# Fitting a minibinder to a Methanosarcina PadR protein

The starting design was a 69-residue minibinder with two helices joined by an acid-rich stretch. It had no well-defined position on its target, a transcription regulator PadR N-terminal domain-containing protein from Methanosarcina. All structures and binding effects described here came from computation, not experiment.

Target sequence: MHSRHESITRDSDFETQKESDIENLVKKHLGVIVLSILKTQPMCGQDIVKEIFRQYQVLISQSSVYQILYTLKEKNILEANNIKGDMRSKVYVPTNQGNEIIYSILDEFVSSMEYLLITLKEDRNYKRRR

Starting binder: QRLLNAAFIKALLKFSEFLEAIEEAEEEEDDDDDDDDGELEEELEEAGDEFEEALEAFAKEYKEEKEQS

Here is the predicted structure of the unmutated complex.
Amino acid sequence: MHSRHESITRDSDFETQKESDIENLVKKHLGVIVLSILKTQPMCGQDIVKEIFRQYQVLISQSSVYQILYTLKEKNILEANNIKGDMRSKVYVPTNQGNEIIYSILDEFVSSMEYLLITLKEDRNYKRRR
Amino acid sequence: QRLLNAAFIKALLKFSEFLEAIEEAEEEEDDDDDDDDGELEEELEEAGDEFEEALEAFAKEYKEEKEQS
Repeated sequence: MHSRHESITRDSDFETQKESDIENLVKKHLGVIVLSILKTQPMCGQDIVKEIFRQYQVLISQSSVYQILYTLKEKNILEANNIKGDMRSKVYVPTNQGNEIIYSILDEFVSSMEYLLITLKEDRNYKRRR
Repeated sequence: QRLLNAAFIKALLKFSEFLEAIEEAEEEEDDDDDDDDGELEEELEEAGDEFEEALEAFAKEYKEEKEQS
């Protein structure tokens, strides 16, 4: 008689789907995330992978991180410094331009999202008042 | 920093959910001029509130980070 209560399984499915969505967002915005991490503390690519896992529980491949680091370095947003005594290990740090870019991106993100929220709520209220 | 990055991703997640809720509500309103399904409207309002809350949390963390820089 007792039905198959699958609430625990359903809760696990929901959290698995949410974690997949978070992984996709982290991958899509990896450049901003990497810049934000490096703004606080210079790191090598391996340490960046570990920090992303610590913050989001998302494992990003080293190759994905190095591709972002290469792109940002090519655009003069990051620079690579050798670790003293180890010419093959590199620590990445934002350039002056990179610091300005990350603040500009975050300022625009906040402003754009606040504007969209207000605009979307006003459009919804207009339709409902009709 | 750790709170800032987590808040950034959460705000993006809630924004995506809000856009989906708007799209669903607009499709129903366009096809039915007498749609009083309160569940869709409740879901839309809830998604908008969650996005607003997540965005405010991110903005707060971001302002605190700027003051420290």

Each trial made one or more substitutions in the parent, meaning the best design so far, and was compared with it.

## Trial 1: Position 13

Histidine in place of Leu13 reduced predicted binding. This put a polar ring into the binder's first helix, but neither version docked reliably, so no contact could account for the difference. The parent was kept.

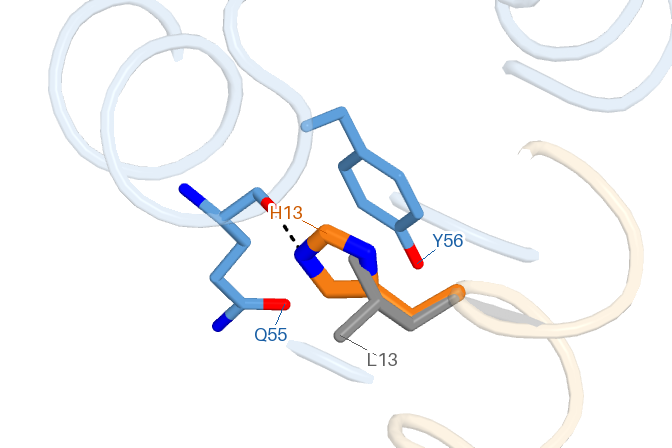
Histidine in place of Leu13 near the target's Gln55 and Tyr56, with the old side chain overlaid in gray, the new one orange and target residues blue. The close-ups each come from a single predicted structure, whose polar contacts are dashed; the text goes by what most predictions agree on, which may be fewer bonds.

## Trial 2: Positions 1, 19 and 51

With threonine in place of Gln1, methionine in place of Leu19 and isoleucine in place of Phe51, predicted binding was reduced. The substitutions lay at the amino terminus, in the first helix and in the second, respectively. Placement remained uncertain, leaving the result unexplained, and none was retained.

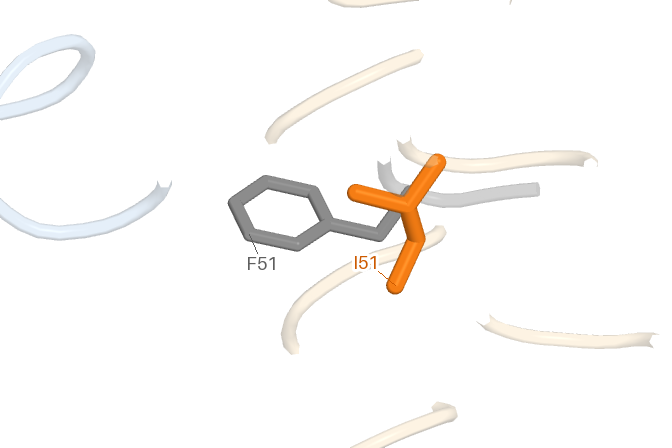
Isoleucine in place of Phe51, old and new overlaid, with no target residue near enough to draw.

## Trial 3: Positions 13, 62 and 65

Isoleucine in place of Leu13, glycine in place of Tyr62 and aspartate in place of Glu65 together reduced predicted binding. Glycine tends to loosen helices, but with several changes and no settled complex, the cause could not be identified. The starting design remained the parent.

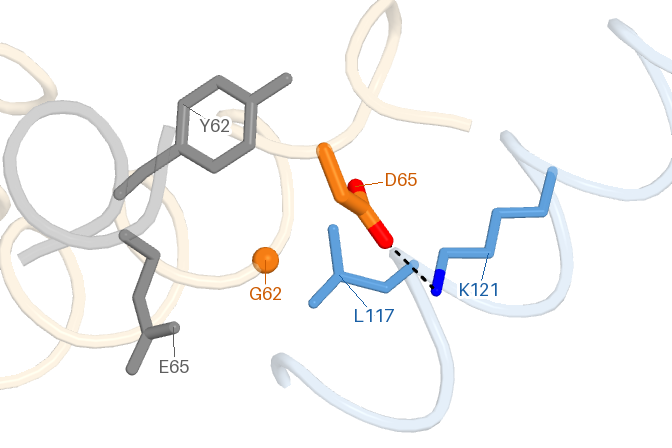
Glycine in place of Tyr62 and aspartate in place of Glu65, old and new overlaid, with the target's Leu117 and Lys121.

## Trial 4: Position 2

Proline in place of Arg2 improved predicted binding. The binder now adopted a defined position, although Pro2 itself made no consistent contact with the target. Proline often suits the first turn of a helix, so the effect may have been indirect, through the binder's own shape. This design became the parent.

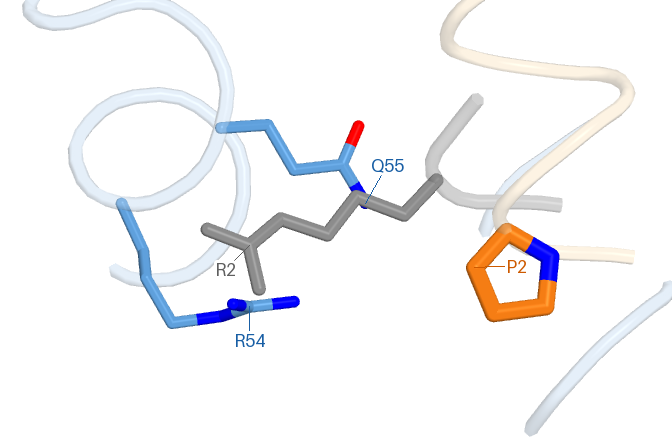
Proline in place of Arg2, with the target's Arg54 and Gln55.

## Trial 5: Positions 62, 65 and 66

Predicted binding was improved by leucine in place of Tyr62, aspartate in place of Glu65 and arginine in place of Lys66. All sat near the end of the second helix. Leu62 preserved the tyrosine's packing against the target's Tyr103, Leu106 and Asp107, while giving up hydrogen bonds to Asp107 and the Tyr103 backbone.

The shorter Asp65 kept the salt bridge to the target's Lys39 and added packing and hydrogen bonds with Tyr103. Arg66, like the lysine, lay against that same tyrosine and paired with the target's Asp107. Contacts along the first helix also rearranged. No single substitution could be credited, and all three were carried forward.

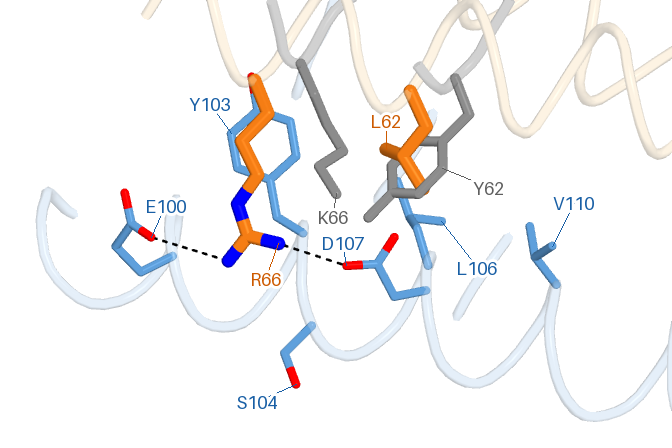
Leucine in place of Tyr62 and arginine in place of Lys66, beside the target's Glu100, Tyr103, Leu106 and Asp107.

## Trial 6: Position 44

Proline in place of Leu44 sharply reduced predicted binding. The leucine had rested against the target's Arg124, and the variant no longer docked reliably. Proline lacks the backbone hydrogen needed within a helix, so it probably disrupted the second helix. The parent stayed.

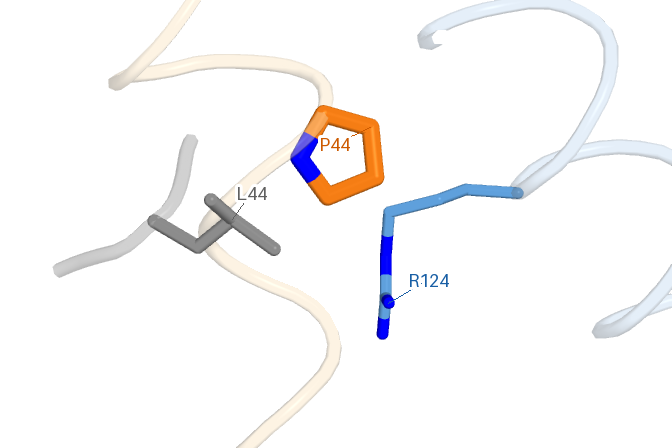
Proline in place of Leu44, old and new overlaid, near the target's Arg124.

## Trial 7: Position 20

Methionine in place of Glu20 left predicted binding essentially unchanged. The glutamate, in the first helix, had sat near the target's similarly charged Asp21. Methionine removed that pairing and touched the target's Lys18 and Asp21, while binder Leu4 lost contact with target Lys39. With no net benefit, it was not kept.

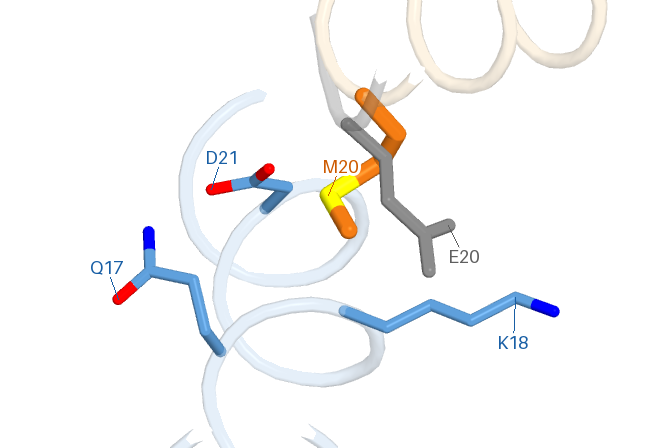
Methionine in place of Glu20, with the target's Gln17, Lys18 and Asp21.

## Trial 8: Positions 15, 18 and 25

Isoleucine in place of Phe15, isoleucine in place of Phe18 and proline in place of Ala25 greatly reduced predicted binding. In the parent's first helix, Phe15 had covered the target's Leu25, Met113 and Leu116, and Phe18 its Leu117 and Leu120.

The binder shifted: Ile15 met the target's Leu120 instead, and neither Ile18 nor Pro25 held a lasting contact. Smaller side chains may have covered this hydrophobic surface poorly, or proline may have distorted the helix. The set was discarded.

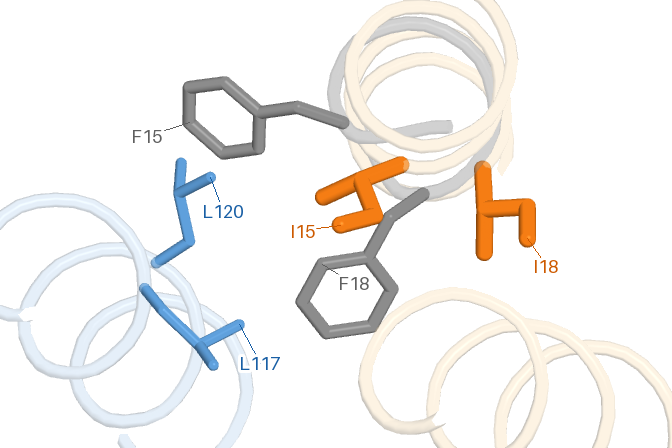
Isoleucines in place of Phe15 and Phe18, old and new overlaid, with the target's Leu117 and Leu120.

## Trial 9: Positions 8, 62 and 66

With methionine in place of Phe8, tyrosine in place of Leu62 and serine in place of Arg66, predicted binding was strongly reduced. The variant had no dependable placement. Phe8 had nestled among the target's Val32, Ile33, Ser36 and Phe109, and Arg66 had supplied a salt bridge to its Asp107. Since an earlier parent had docked with Tyr62, the other substitutions were likelier causes, though neither was isolated. The parent was retained.

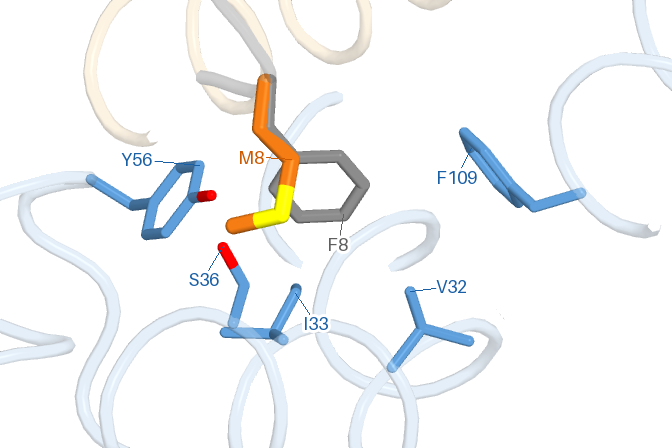
Methionine in place of Phe8, old and new overlaid, among the target's Val32, Ile33, Ser36, Tyr56 and Phe109.

## Trial 10: Position 62

Aspartate in place of Leu62 reduced predicted binding by a wide margin. The complex lost its defined arrangement. A short acid probably suited neither the target's hydrophobic Leu106 nor its negative Asp107, both of which the leucine had touched. Leu62 stayed.

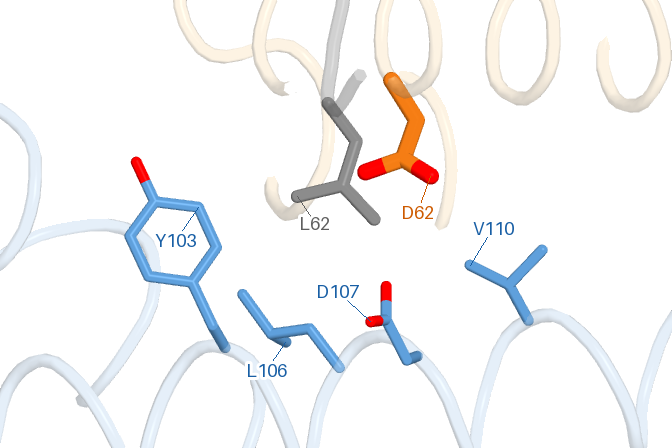
Aspartate in place of Leu62, with the target's Tyr103, Leu106, Asp107 and Val110.

## Trial 11: Position 20

Predicted binding was about the same with valine in place of Glu20. Valine touched the target's Asp21 without bringing a like charge. Together with the methionine result, this suggested that the apparent repulsion cost little, perhaps because water screened it. The parent kept Glu20.

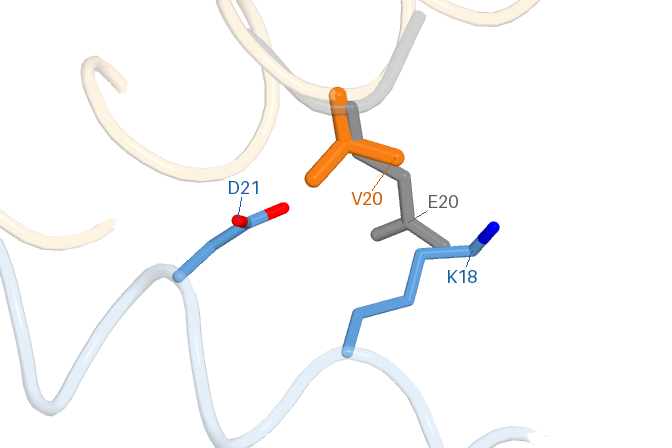
Valine in place of Glu20, near the target's Lys18 and Asp21.

## Trial 12: Position 44

Methionine in place of Leu44 left predicted binding effectively unchanged. It lay against the target's Arg124 as leucine had, with minor contact changes elsewhere. Both residues are nonpolar and favor helices, which fitted the idea that proline had harmed the backbone here. Methionine was not adopted.

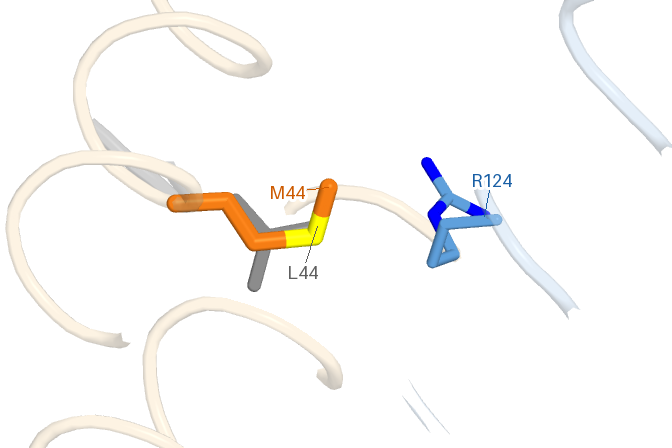
Methionine in place of Leu44, beside the target's Arg124.

## Trial 13: Position 62

Tryptophan in place of Leu62 reduced predicted binding. It maintained packing against the target's Tyr103, Leu106 and Asp107 and added a hydrogen bond to Asp107. Far along the interface, however, binder Phe8 and Leu12 lost contact with target Ile33. The bulky ring may have altered how the whole binder sat, outweighing the new bond. Leucine was kept.

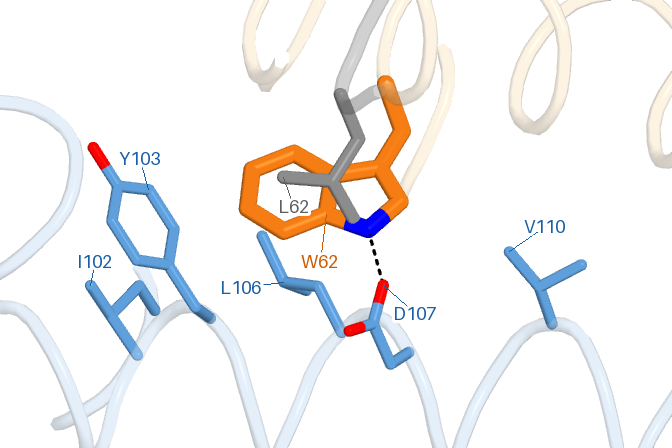
Tryptophan in place of Leu62, with the target's Ile102, Tyr103, Leu106, Asp107 and Val110.

## Trial 14: Position 12

Phenylalanine in place of Leu12 greatly improved predicted binding. From the first helix, leucine had reached the target's Ile33, Tyr56 and Phe109. The ring kept these and extended to the target's Ile22, Leu25, Val26 and His29, apparently filling a largely hydrophobic pocket that leucine had only partly occupied.

Further along, binder Ser16 and Glu23 gained hydrogen bonds to the target backbone at Ser20 and Glu19, respectively. Binder Glu20 and Glu23 also no longer lay close to target Asp21. This variant became the parent.

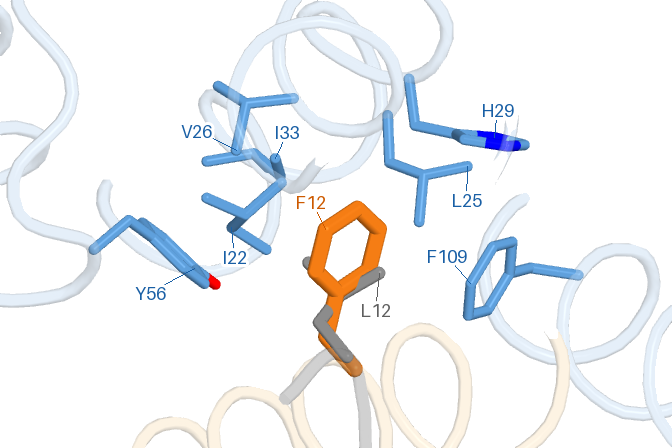
Phenylalanine in place of Leu12, among the target's Ile22, Leu25, Val26, His29, Ile33, Tyr56 and Phe109.

## Trial 15: Position 8

Tyrosine in place of Phe8 sharply reduced predicted binding. The ring still touched the target's Val32 and Phe109, but exchanged Ile33 and Ser36 for Leu106. Binder Phe12, a helical turn away, lost the target's Ile22, Val26 and Ile33. The added hydroxyl probably fitted poorly in this nonpolar site and unseated both rings. Phe8 was retained.

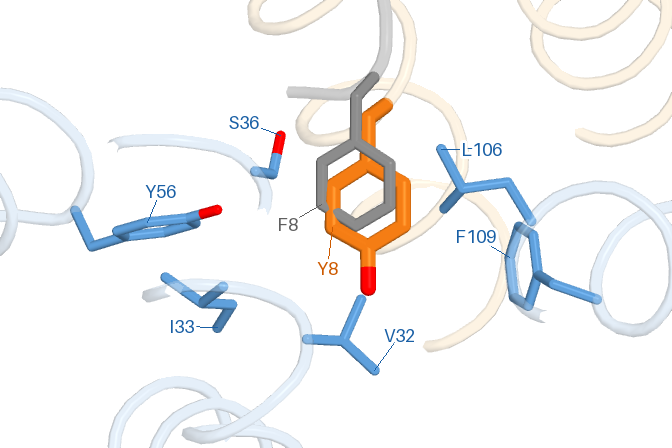
Tyrosine in place of Phe8, with the target's Val32, Ile33, Ser36, Leu106 and Phe109.

## Trial 16: Positions 26, 51 and 55

Glutamine in place of Glu26, leucine in place of Phe51 and phenylalanine in place of Leu55 reduced predicted binding. Gln26 lost the glutamate's faint contact with the target's Arg124 and Lys127. In the second helix, Leu51 failed to preserve the ring's packing on target Met113 and Leu117.

Phe55 kept the leucine's contacts with the target's Val110, Met113 and Glu114 and also reached Leu117, but the first helix lost hydrogen bonds to the target's Glu19 and Ser20. Moving bulk between positions 51 and 55 may have disturbed the fit, though the effects were inseparable. None was kept.

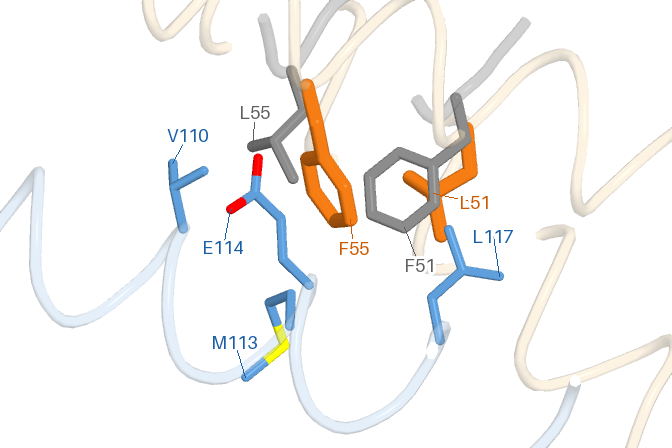
Phenylalanine in place of Leu55 and leucine in place of Phe51, with the target's Val110, Met113, Glu114 and Leu117.

## Trial 17: Position 25

With leucine in place of Ala25, predicted binding was practically unchanged. Alanine had only grazed the target's Arg124, whereas leucine packed against it. Extra nonpolar contact with a flexible, charged side chain seemed to be worth little, and the parent stood.

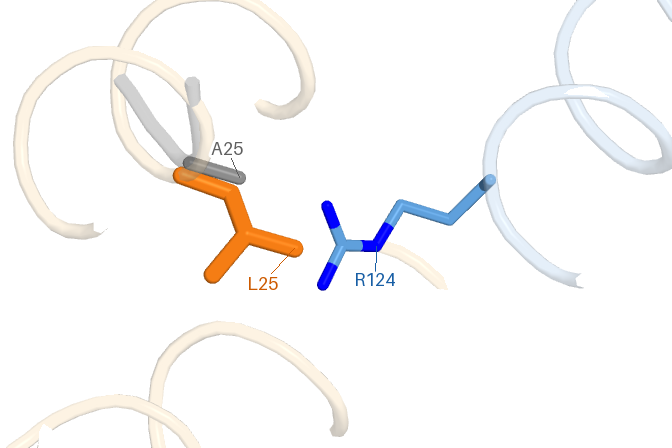
Leucine in place of Ala25, beside the target's Arg124.

## Trial 18: Position 55

Tyrosine in place of Leu55 greatly reduced predicted binding. It preserved packing on the target's Val110, Met113 and Glu114 and added a hydrogen bond to Glu114. Yet binder Phe15 lost target Met113, and binder Ser16 and Leu19 lost target Ser20. The Phe55 variant had shed those same Ser20 contacts, suggesting that a ring here nudged the first helix out of position. Leu55 stayed.

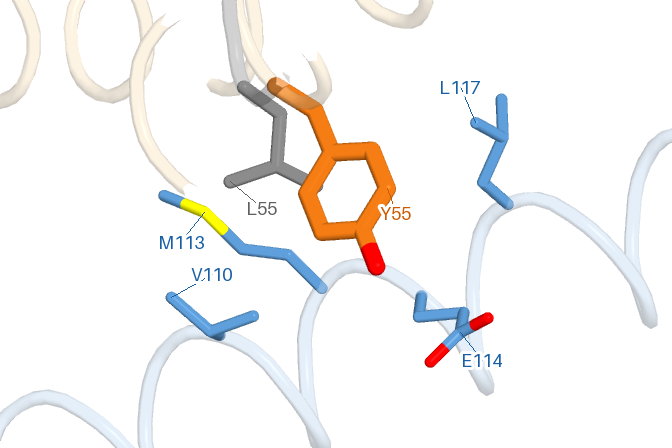
Tyrosine in place of Leu55, with the target's Val110, Met113, Glu114 and Leu117.

## The resulting design

The best design came from trial 14 and carried Pro2, Phe12, Leu62, Asp65 and Arg66. Its interface was confidently modelled, and its predicted binding was greatly improved over the start.

Final binder: QPLLNAAFIKAFLKFSEFLEAIEEAEEEEDDDDDDDDGELEEELEEAGDEFEEALEAFAKELKEDREQS

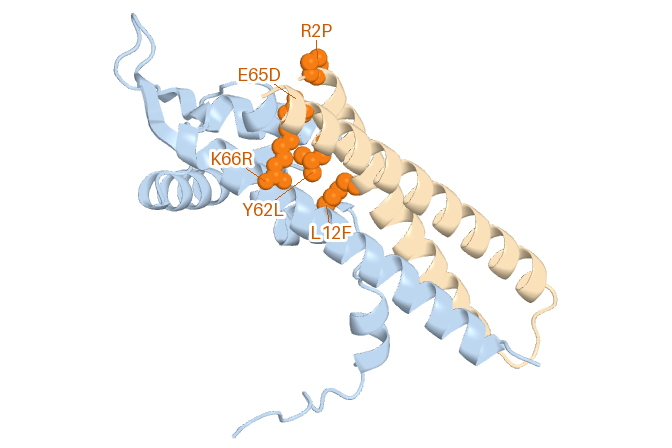
The final complex, with the target pale blue, the binder pale orange and side chains differing from the start as orange spheres.

## What this target wants from a binder

The predictions favored a hydrophobic face spanning both helices. Its clearest anchors were binder Phe12, in the pocket between the target's Ile22, Ile33, Tyr56 and Phe109, and binder Phe8, against the target's Val32 and Ile33. Binder Phe15, Phe18 and Phe51 covered the target's surface from Met113 to Leu120, though they were never tested individually. At binder positions 55 and 62, leucine was preferred.

Complementary charges bordered this face, also without individual tests. Binder Asp65 paired with target Lys39, and binder Arg66 with target Glu100 and Asp107. Binder Glu29, Glu41, Asp49 and Glu52 met the target's basic patch of Lys121, Arg124 and Arg128. Proline was favored at binder position 2, while nonpolar replacements at 20, 25 and 44, proline aside, made little difference.

The predictions argued against proline within the second helix, an acid at binder position 62 and a hydroxyl on the ring at 8. They also disfavored tyrosine at 55 and tryptophan at 62, where a new hydrogen bond came with lost packing elsewhere.